# Shaping a minibinder against YtxJ

The binder covers a mixed surface on its target, the bacillithiol system redox-active protein YtxJ from Bacillota. A helix offers nonpolar proline and isoleucine side chains, while nearby loops present a tryptophan and several polar groups.

Target sequence: MVHRIRTPDELEAFFAASATQPALLLKHSTRCPISAAAYDAFQAVARSLPDRARYAVVYVVEDRPLSNAVAERTQVKHESPQVLLVKDGVVRWHASHWDITVDALERALTRF

Starting binder, 76 residues: QPMTAQDMLDIVEKSKPSSKEARKAKNEVVNFAKNGIKAGVDSVILAHKIAAAMLKYMKLQSPKEKEKVYPVFDKW

Modelled complex:
Amino acid sequence: MVHRIRTPDELEAFFAASATQPALLLKHSTRCPISAAAYDAFQAVARSLPDRARYAVVYVVEDRPLSNAVAERTQVKHESPQVLLVKDGVVRWHASHWDITVDALERALTRF
Amino acid sequence: QPMTAQDMLDIVEKSKPSSKEARKAKNEVVNFAKNGIKAGVDSVILAHKIAAAMLKYMKLQSPKEKEKVYPVFDKW
Repeated sequence: MVHRIRTPDELEAFFAASATQPALLLKHSTRCPISAAAYDAFQAVARSLPDRARYAVVYVVEDRPLSNAVAERTQVKHESPQVLLVKDGVVRWHASHWDITVDALERALTRF
Repeated sequence: QPMTAQDMLDIVEKSKPSSKEARKAKNEVVNFAKNGIKAGVDSVILAHKIAAAMLKYMKLQSPKEKEKVYPVFDKW
């Protein structure tokens, strides 16, 4: 199940939870067709591998300050769509734009 | 508001193809987009289809030319 993070406290908890299990965060734009395709791929992986990771989404337009906080905390330049794989509070892998596919997500989860 | 088919077409047309193969793929996306607009396809639905069609073109583009296109999407 993909959880929408709406607050800084939820974001903090999500990074903390990455200590026990890989955490996948999608930065998603509700206005962009490329981001819609990325979100479909993200949801498909969350449904097929629900126990391999924690799955969350940040809406980059509606929650811009939170989206900015992700970039600040991770030191990963903002892109949209963008997916970040977090383990032990550190980004271990990220992909953006058309690179966010089911295959890419599944491959990343086997490595981390 | 969501990106329209015209927004997507404008982005594709502005981009410079990095090779002869990329130019051919660009022309296919442009023709697909123009035909859909002329036929009156719903603009939001067509934008989604143009984005899917752009995958082949973007795969053929050099990193330099991709980096000129990506910021447009990063800000939507």

The structures and binding effects described here are computed predictions, and experiments might show something different. Each mutant is built on the best design so far, called the reference, and compared with it.

## The binder's N-terminal loop and helices 3 and 4

What does Met3Asn/Phe73Tyr do to the starting design? The binder's Met3 shares a backbone hydrogen bond with the target's Arg31 and rests on Cys32 and Pro33. Phe73, in helix 4, touches the target's Cys32, Ile34 and Trp98.

The pair is predicted to weaken binding greatly, and no reliable bound structure emerges. Both changes add polar groups at largely nonpolar contacts, so either could be responsible.

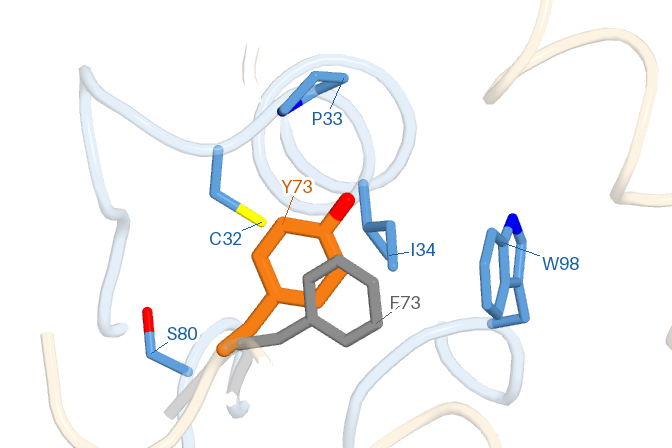
Phe73Tyr near the target's Cys32, Ile34 and Trp98, with the old side chain gray, the new one orange and target residues blue. Only one of the repeated predictions is pictured each time, with dashes for its possible hydrogen bonds; the text counts only contacts that most of the models share.

How does Ala47Met/Asp74Arg fare? Ala47, in helix 3, grazes the target's Pro33. Asp74, in helix 4, lies against the target's similarly charged Glu79 and hydrogen bonds to His97 and the Ser80 backbone, while its own backbone bonds to His78.

Predicted binding weakens sharply, leaving the binder's placement uncertain. One or both of the longer side chains may not fit.

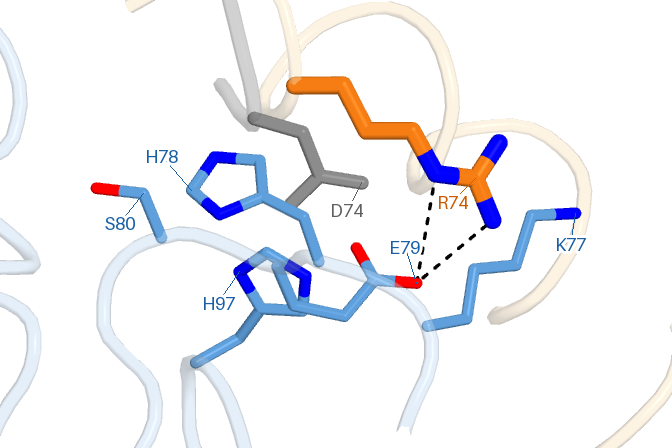
Asp74Arg beside the target's His78, Glu79, Ser80 and His97.

What about Ser43Asp, at a helix 3 position with no lasting target contact?

Binding is predicted to stay about the same, and the change is not kept. The aspartate makes no steady contact either, which probably explains why its charge matters little.

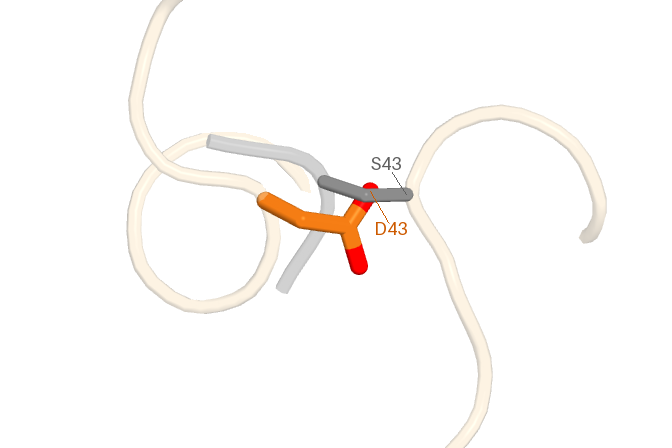
Ser43Asp, with no target residue near enough to draw.

What follows from Met3Arg/Lys75Trp? Met3 lies along the target's Arg31, Cys32 and Pro33, while Lys75, in helix 4, just brushes the target's Arg64.

This mutant is predicted to weaken binding severely and yields no dependable arrangement. Arginine might be repelled by the target's Arg31, but its effect cannot be separated from that of the bulky tryptophan.

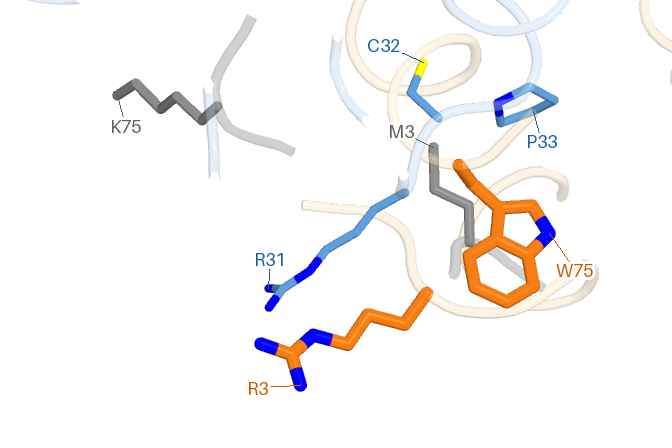
Met3Arg/Lys75Trp laid onto the reference's pose, with the target's Arg31, Cys32 and Pro33.

How does helix 4 respond to Val72Ile/Asp74Asn? Val72 has no steady partner on the target, whereas Asp74 meets the target's His78, Glu79, Ser80 and His97.

The pair is predicted to strengthen binding and becomes the reference. Ile72 still makes no steady contact, and Asn74 retains the aspartate's hydrogen bonds and packing. A neutral amide of similar shape plausibly relieves repulsion from the target's Glu79, although neither change is tested alone.

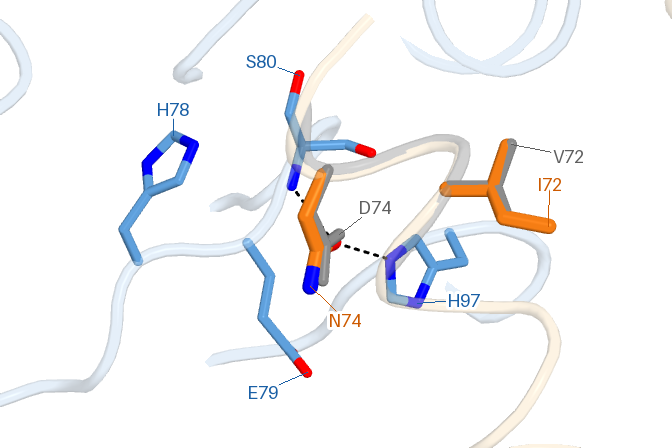
Val72Ile/Asp74Asn with the target's His78, Glu79, Ser80 and His97.

What happens with Ala51Leu/Asn74Thr? Ala51, in helix 3, sits against the target's Pro33 and Ile34, and its backbone hydrogen bonds to Trp98. Asn74 holds the polar contacts just described.

A large weakening of binding is predicted, with no trustworthy complex to inspect. Leucine may crowd the target, and the branched threonine may be unable to reproduce asparagine's bonds.

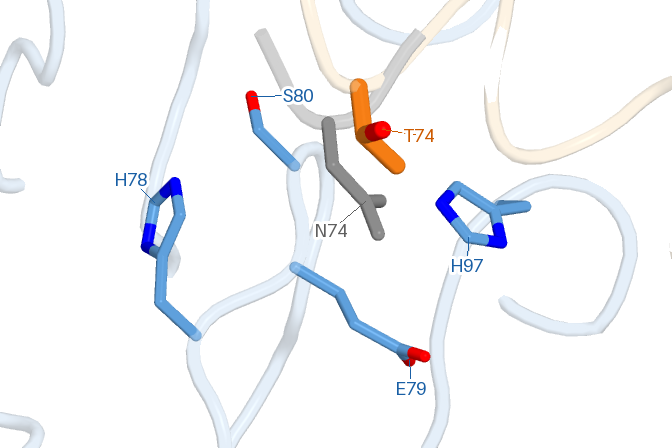
Asn74Thr among the target's His78, Glu79, Ser80 and His97.

And His48Val/Asn74Ser? His48, in helix 3, touches the target's Pro33, and Asn74 bonds to the target's His78, Ser80 and His97.

These changes are predicted to weaken binding greatly. Val48 still touches Pro33, and Ser74 keeps its predecessor's contacts except the backbone bond to His78. Elsewhere, the binder's Tyr70 gains a backbone bond to the target's His97, and Phe73 gains contact with the target's Cys32. The shorter serine may anchor helix 4 less well, though valine could share the blame.

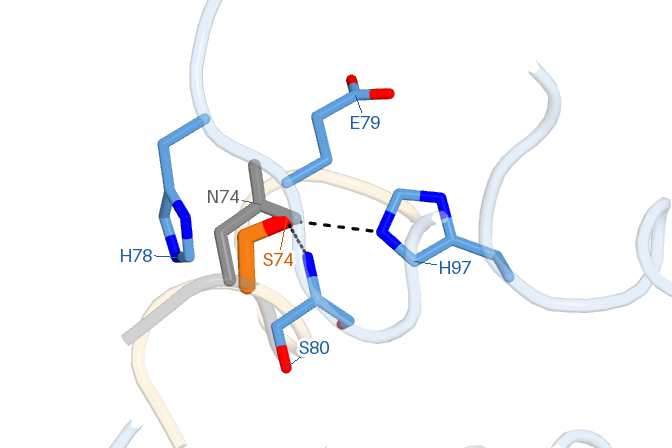
Asn74Ser facing the target's His78, Glu79, Ser80 and His97.

## The target's helix and the interface rim

What does His48Arg do by itself, replacing a ring that rests on the target's Pro33?

It is predicted to weaken binding, so the reference stands. Arg48 touches the target's Pro33 and Ala36. The binder's Tyr70 and Phe73 gain the same contacts as in the previous mutant, but Met3 loses the target's Cys32. That loss may matter, though the contacts give no clear explanation.

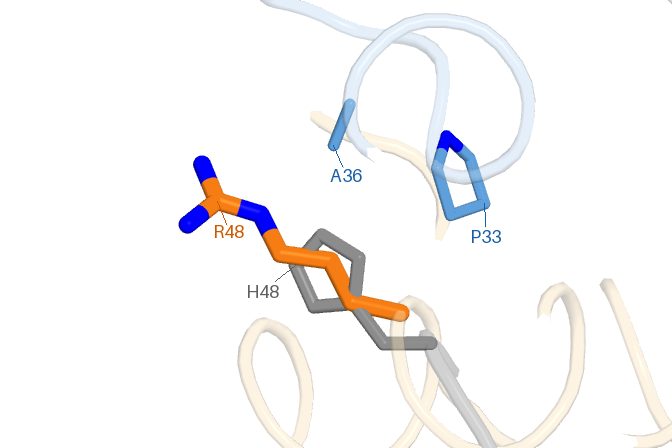
His48Arg next to the target's Pro33 and Ala36.

What comes of Pro71Ala/Lys75Ala in helix 4? Pro71 makes no consistent target contact, and Lys75 only skims the target's Arg64.

Predicted binding strengthens, and both changes are carried forward. The alanines contact the target no more than the old residues do, so direct contacts do not explain the gain. Alanine may stabilize the helix, or removing lysine may ease repulsion from Arg64.

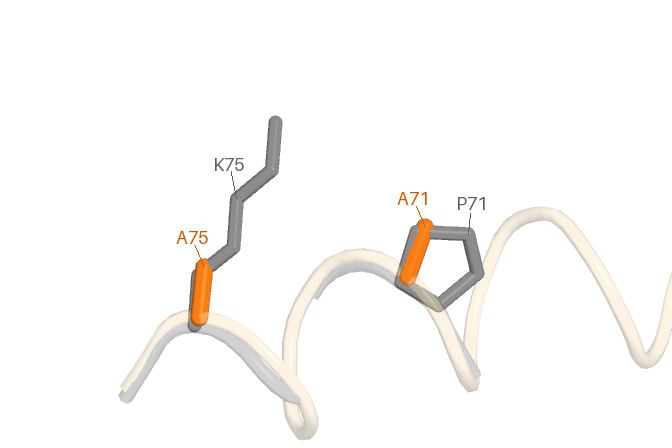
Pro71Ala/Lys75Ala, with no target residue close enough to show.

What does His48Arg do in this reference, where the histidine lies against the target's Pro33 and Ala36?

Here it is predicted to strengthen binding, and it joins the reference. Arg48 keeps those contacts, reaches the target's Ala37 and forms a salt bridge with Asp40. The binder's Ala47 also settles onto Pro33. The salt bridge, absent from the earlier His48Arg mutant, probably supplies the benefit. Perhaps the helix 4 alanines let the binder sit so that arginine can reach the acid, showing how a change can depend on its background.

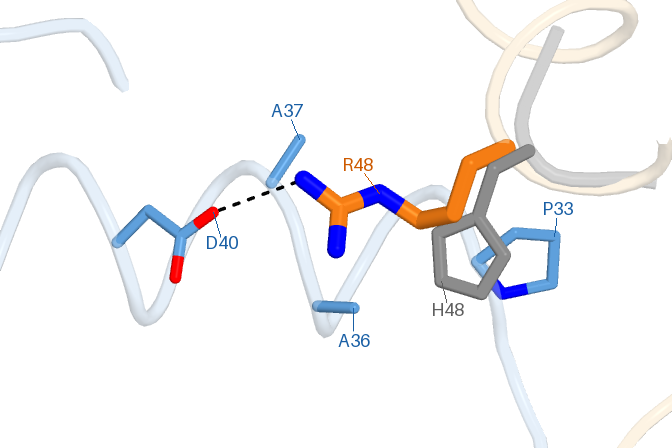
His48Arg with the target's Pro33, Ala36, Ala37 and Asp40.

## Around the target's Trp98 and Arg31

How does Ala51Leu/Leu55Met compare? Ala51 touches the target's Pro33 and bonds through its backbone to Trp98, which Leu55, one turn along helix 3, also touches.

Binding is predicted to weaken substantially. Met55 still meets Trp98, and Leu51 contacts the target's Pro33, Ile34 and Trp98, but its backbone bond is gone. The binder's Ala47 loses Pro33 and Arg48 loses Ala36, suggesting that leucine wedges helix 3 away from the target.

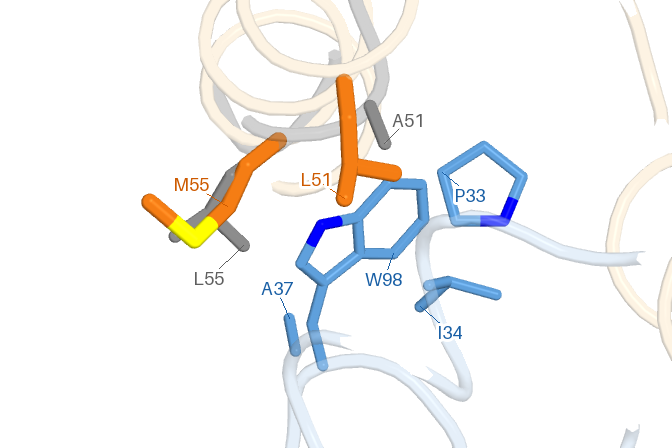
Ala51Leu/Leu55Met near the target's Pro33, Ile34, Ala37 and Trp98.

What if the same two neighbors of the target's Trp98 change as Ala51Leu/Leu55Arg?

This too is predicted to weaken binding greatly. Arg55 lies on Trp98, and Leu51 touches Ile34 and Trp98 without the backbone bond. Arg48 loses the target's Pro33 and Ala36. Crowding at position 51 is again plausible, with any cost of the added charge unresolved.

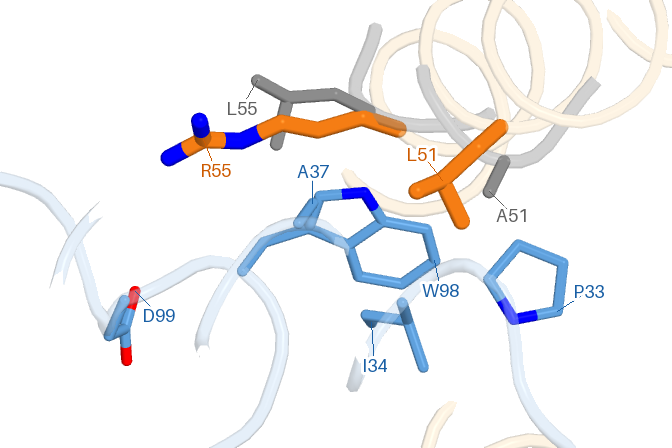
Ala51Leu/Leu55Arg with the target's Pro33, Ile34, Trp98 and Asp99.

What is the effect of Met3Ser/Trp76Phe, in the binder's terminal loops? Met3 bonds to the target's Arg31 backbone and covers Cys32 and Pro33, while Trp76 leans on Arg31.

The mutant is predicted to weaken binding and is set aside. Ser3 hardly reaches Arg31. New hydrogen bonds link the binder's Gln1 to Arg31, and the backbones of Phe76 and Ala75 to the target's Ser29 and Arg64, respectively. They apparently fail to repay the lost methionine and tryptophan contacts.

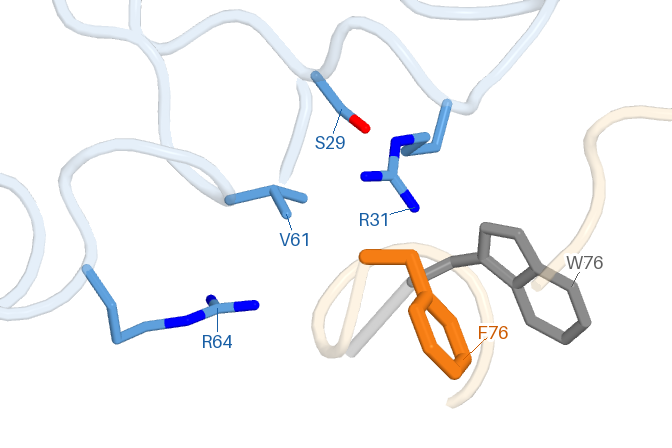
Trp76Phe beside the target's Ser29, Arg31, Val61 and Arg64.

How does Tyr70Phe turn out, removing a hydroxyl from a helix 4 ring that lies against the target's His97 and Trp98?

Predicted binding is essentially unchanged, and tyrosine stays. Phe70 keeps both contacts, although Met3 slips off the target's Cys32. The ring seems to matter more than its hydroxyl.

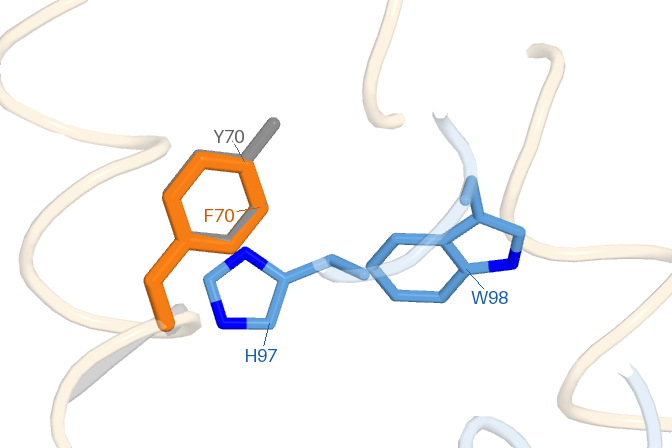
Tyr70Phe with the target's His97 and Trp98.

Where does Ala51Leu/Leu55Lys lead? Both original residues meet the target's Trp98, and Ala51 also touches Pro33.

It is predicted to weaken binding by a wide margin. Lys55 maintains contact with Trp98, while Leu51 touches Pro33, Ile34 and Trp98 but lacks the backbone bond. Similar results with different residues at position 55 point toward the shared leucine, without isolating it.

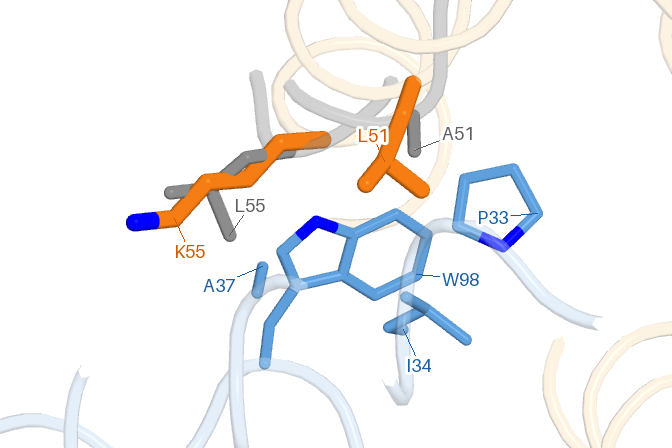
Ala51Leu/Leu55Lys among the target's Pro33, Ile34, Ala37 and Trp98.

What does Ala51His do alone, at this site between the target's Pro33 and Trp98?

The change is predicted to weaken binding greatly. His51 touches the target's Ile34 and Trp98 and hydrogen bonds to the latter, but the original backbone bond and Pro33 contact disappear, and Arg48 loses the target's Ala36. Changing position 51 is thus enough to cause the predicted loss, probably because there is little room for a large side chain.

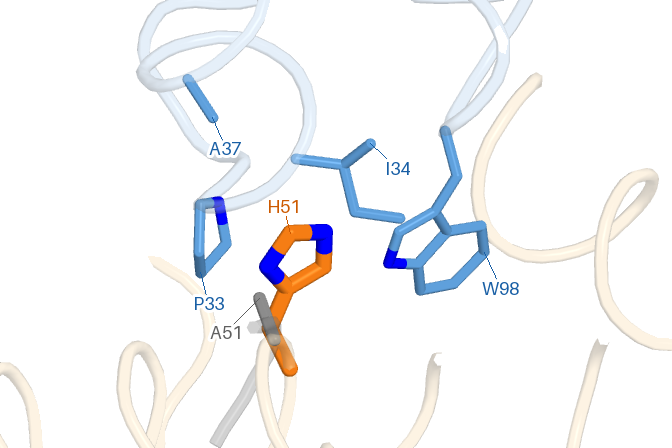
Ala51His near the target's Pro33, Ile34, Ala37 and Trp98.

## The whole interface

The best design carries Val72Ile/Asp74Asn, Pro71Ala/Lys75Ala and His48Arg. Together they are predicted to strengthen binding greatly over the start.

Final binder: QPMTAQDMLDIVEKSKPSSKEARKAKNEVVNFAKNGIKAGVDSVILARKIAAAMLKYMKLQSPKEKEKVYAIFNAW

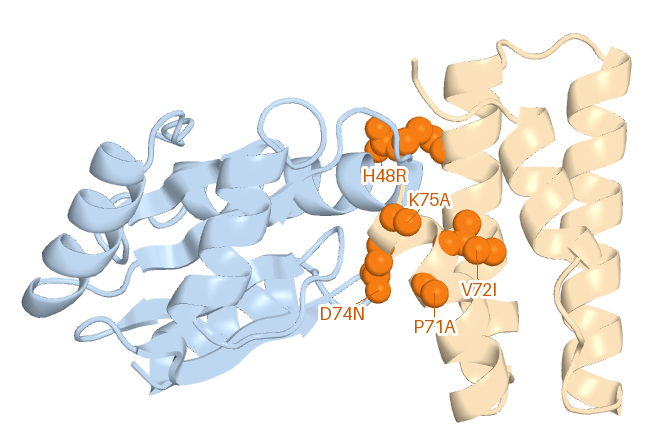
The final complex, with the target pale blue, the binder pale orange and side chains that differ from the start as orange spheres.

The predictions favor a binder that covers the target's Pro33, Ile34 and Trp98 with nonpolar side chains. The binder's Met3, Met8 and Ala47 meet Pro33, while Met54, Leu55, Met58, Tyr70 and Phe73 gather around Trp98, with Phe73 also reaching Ile34. Tyrosine and phenylalanine serve about equally at position 70. At position 51 they favor a small alanine, whose backbone can bond to Trp98.

Around this core, the favored design places a neutral, hydrogen-bonding asparagine at 74 beside the target's Glu79. It also has arginine at 48 reaching the target's Asp40, a benefit seen only with alanines at 71 and 75. The predictions argue against bulk at 51 and, less certainly because those changes come in pairs, against replacing Met3, Phe73 or Trp76, or putting a charged residue, serine or threonine at 74.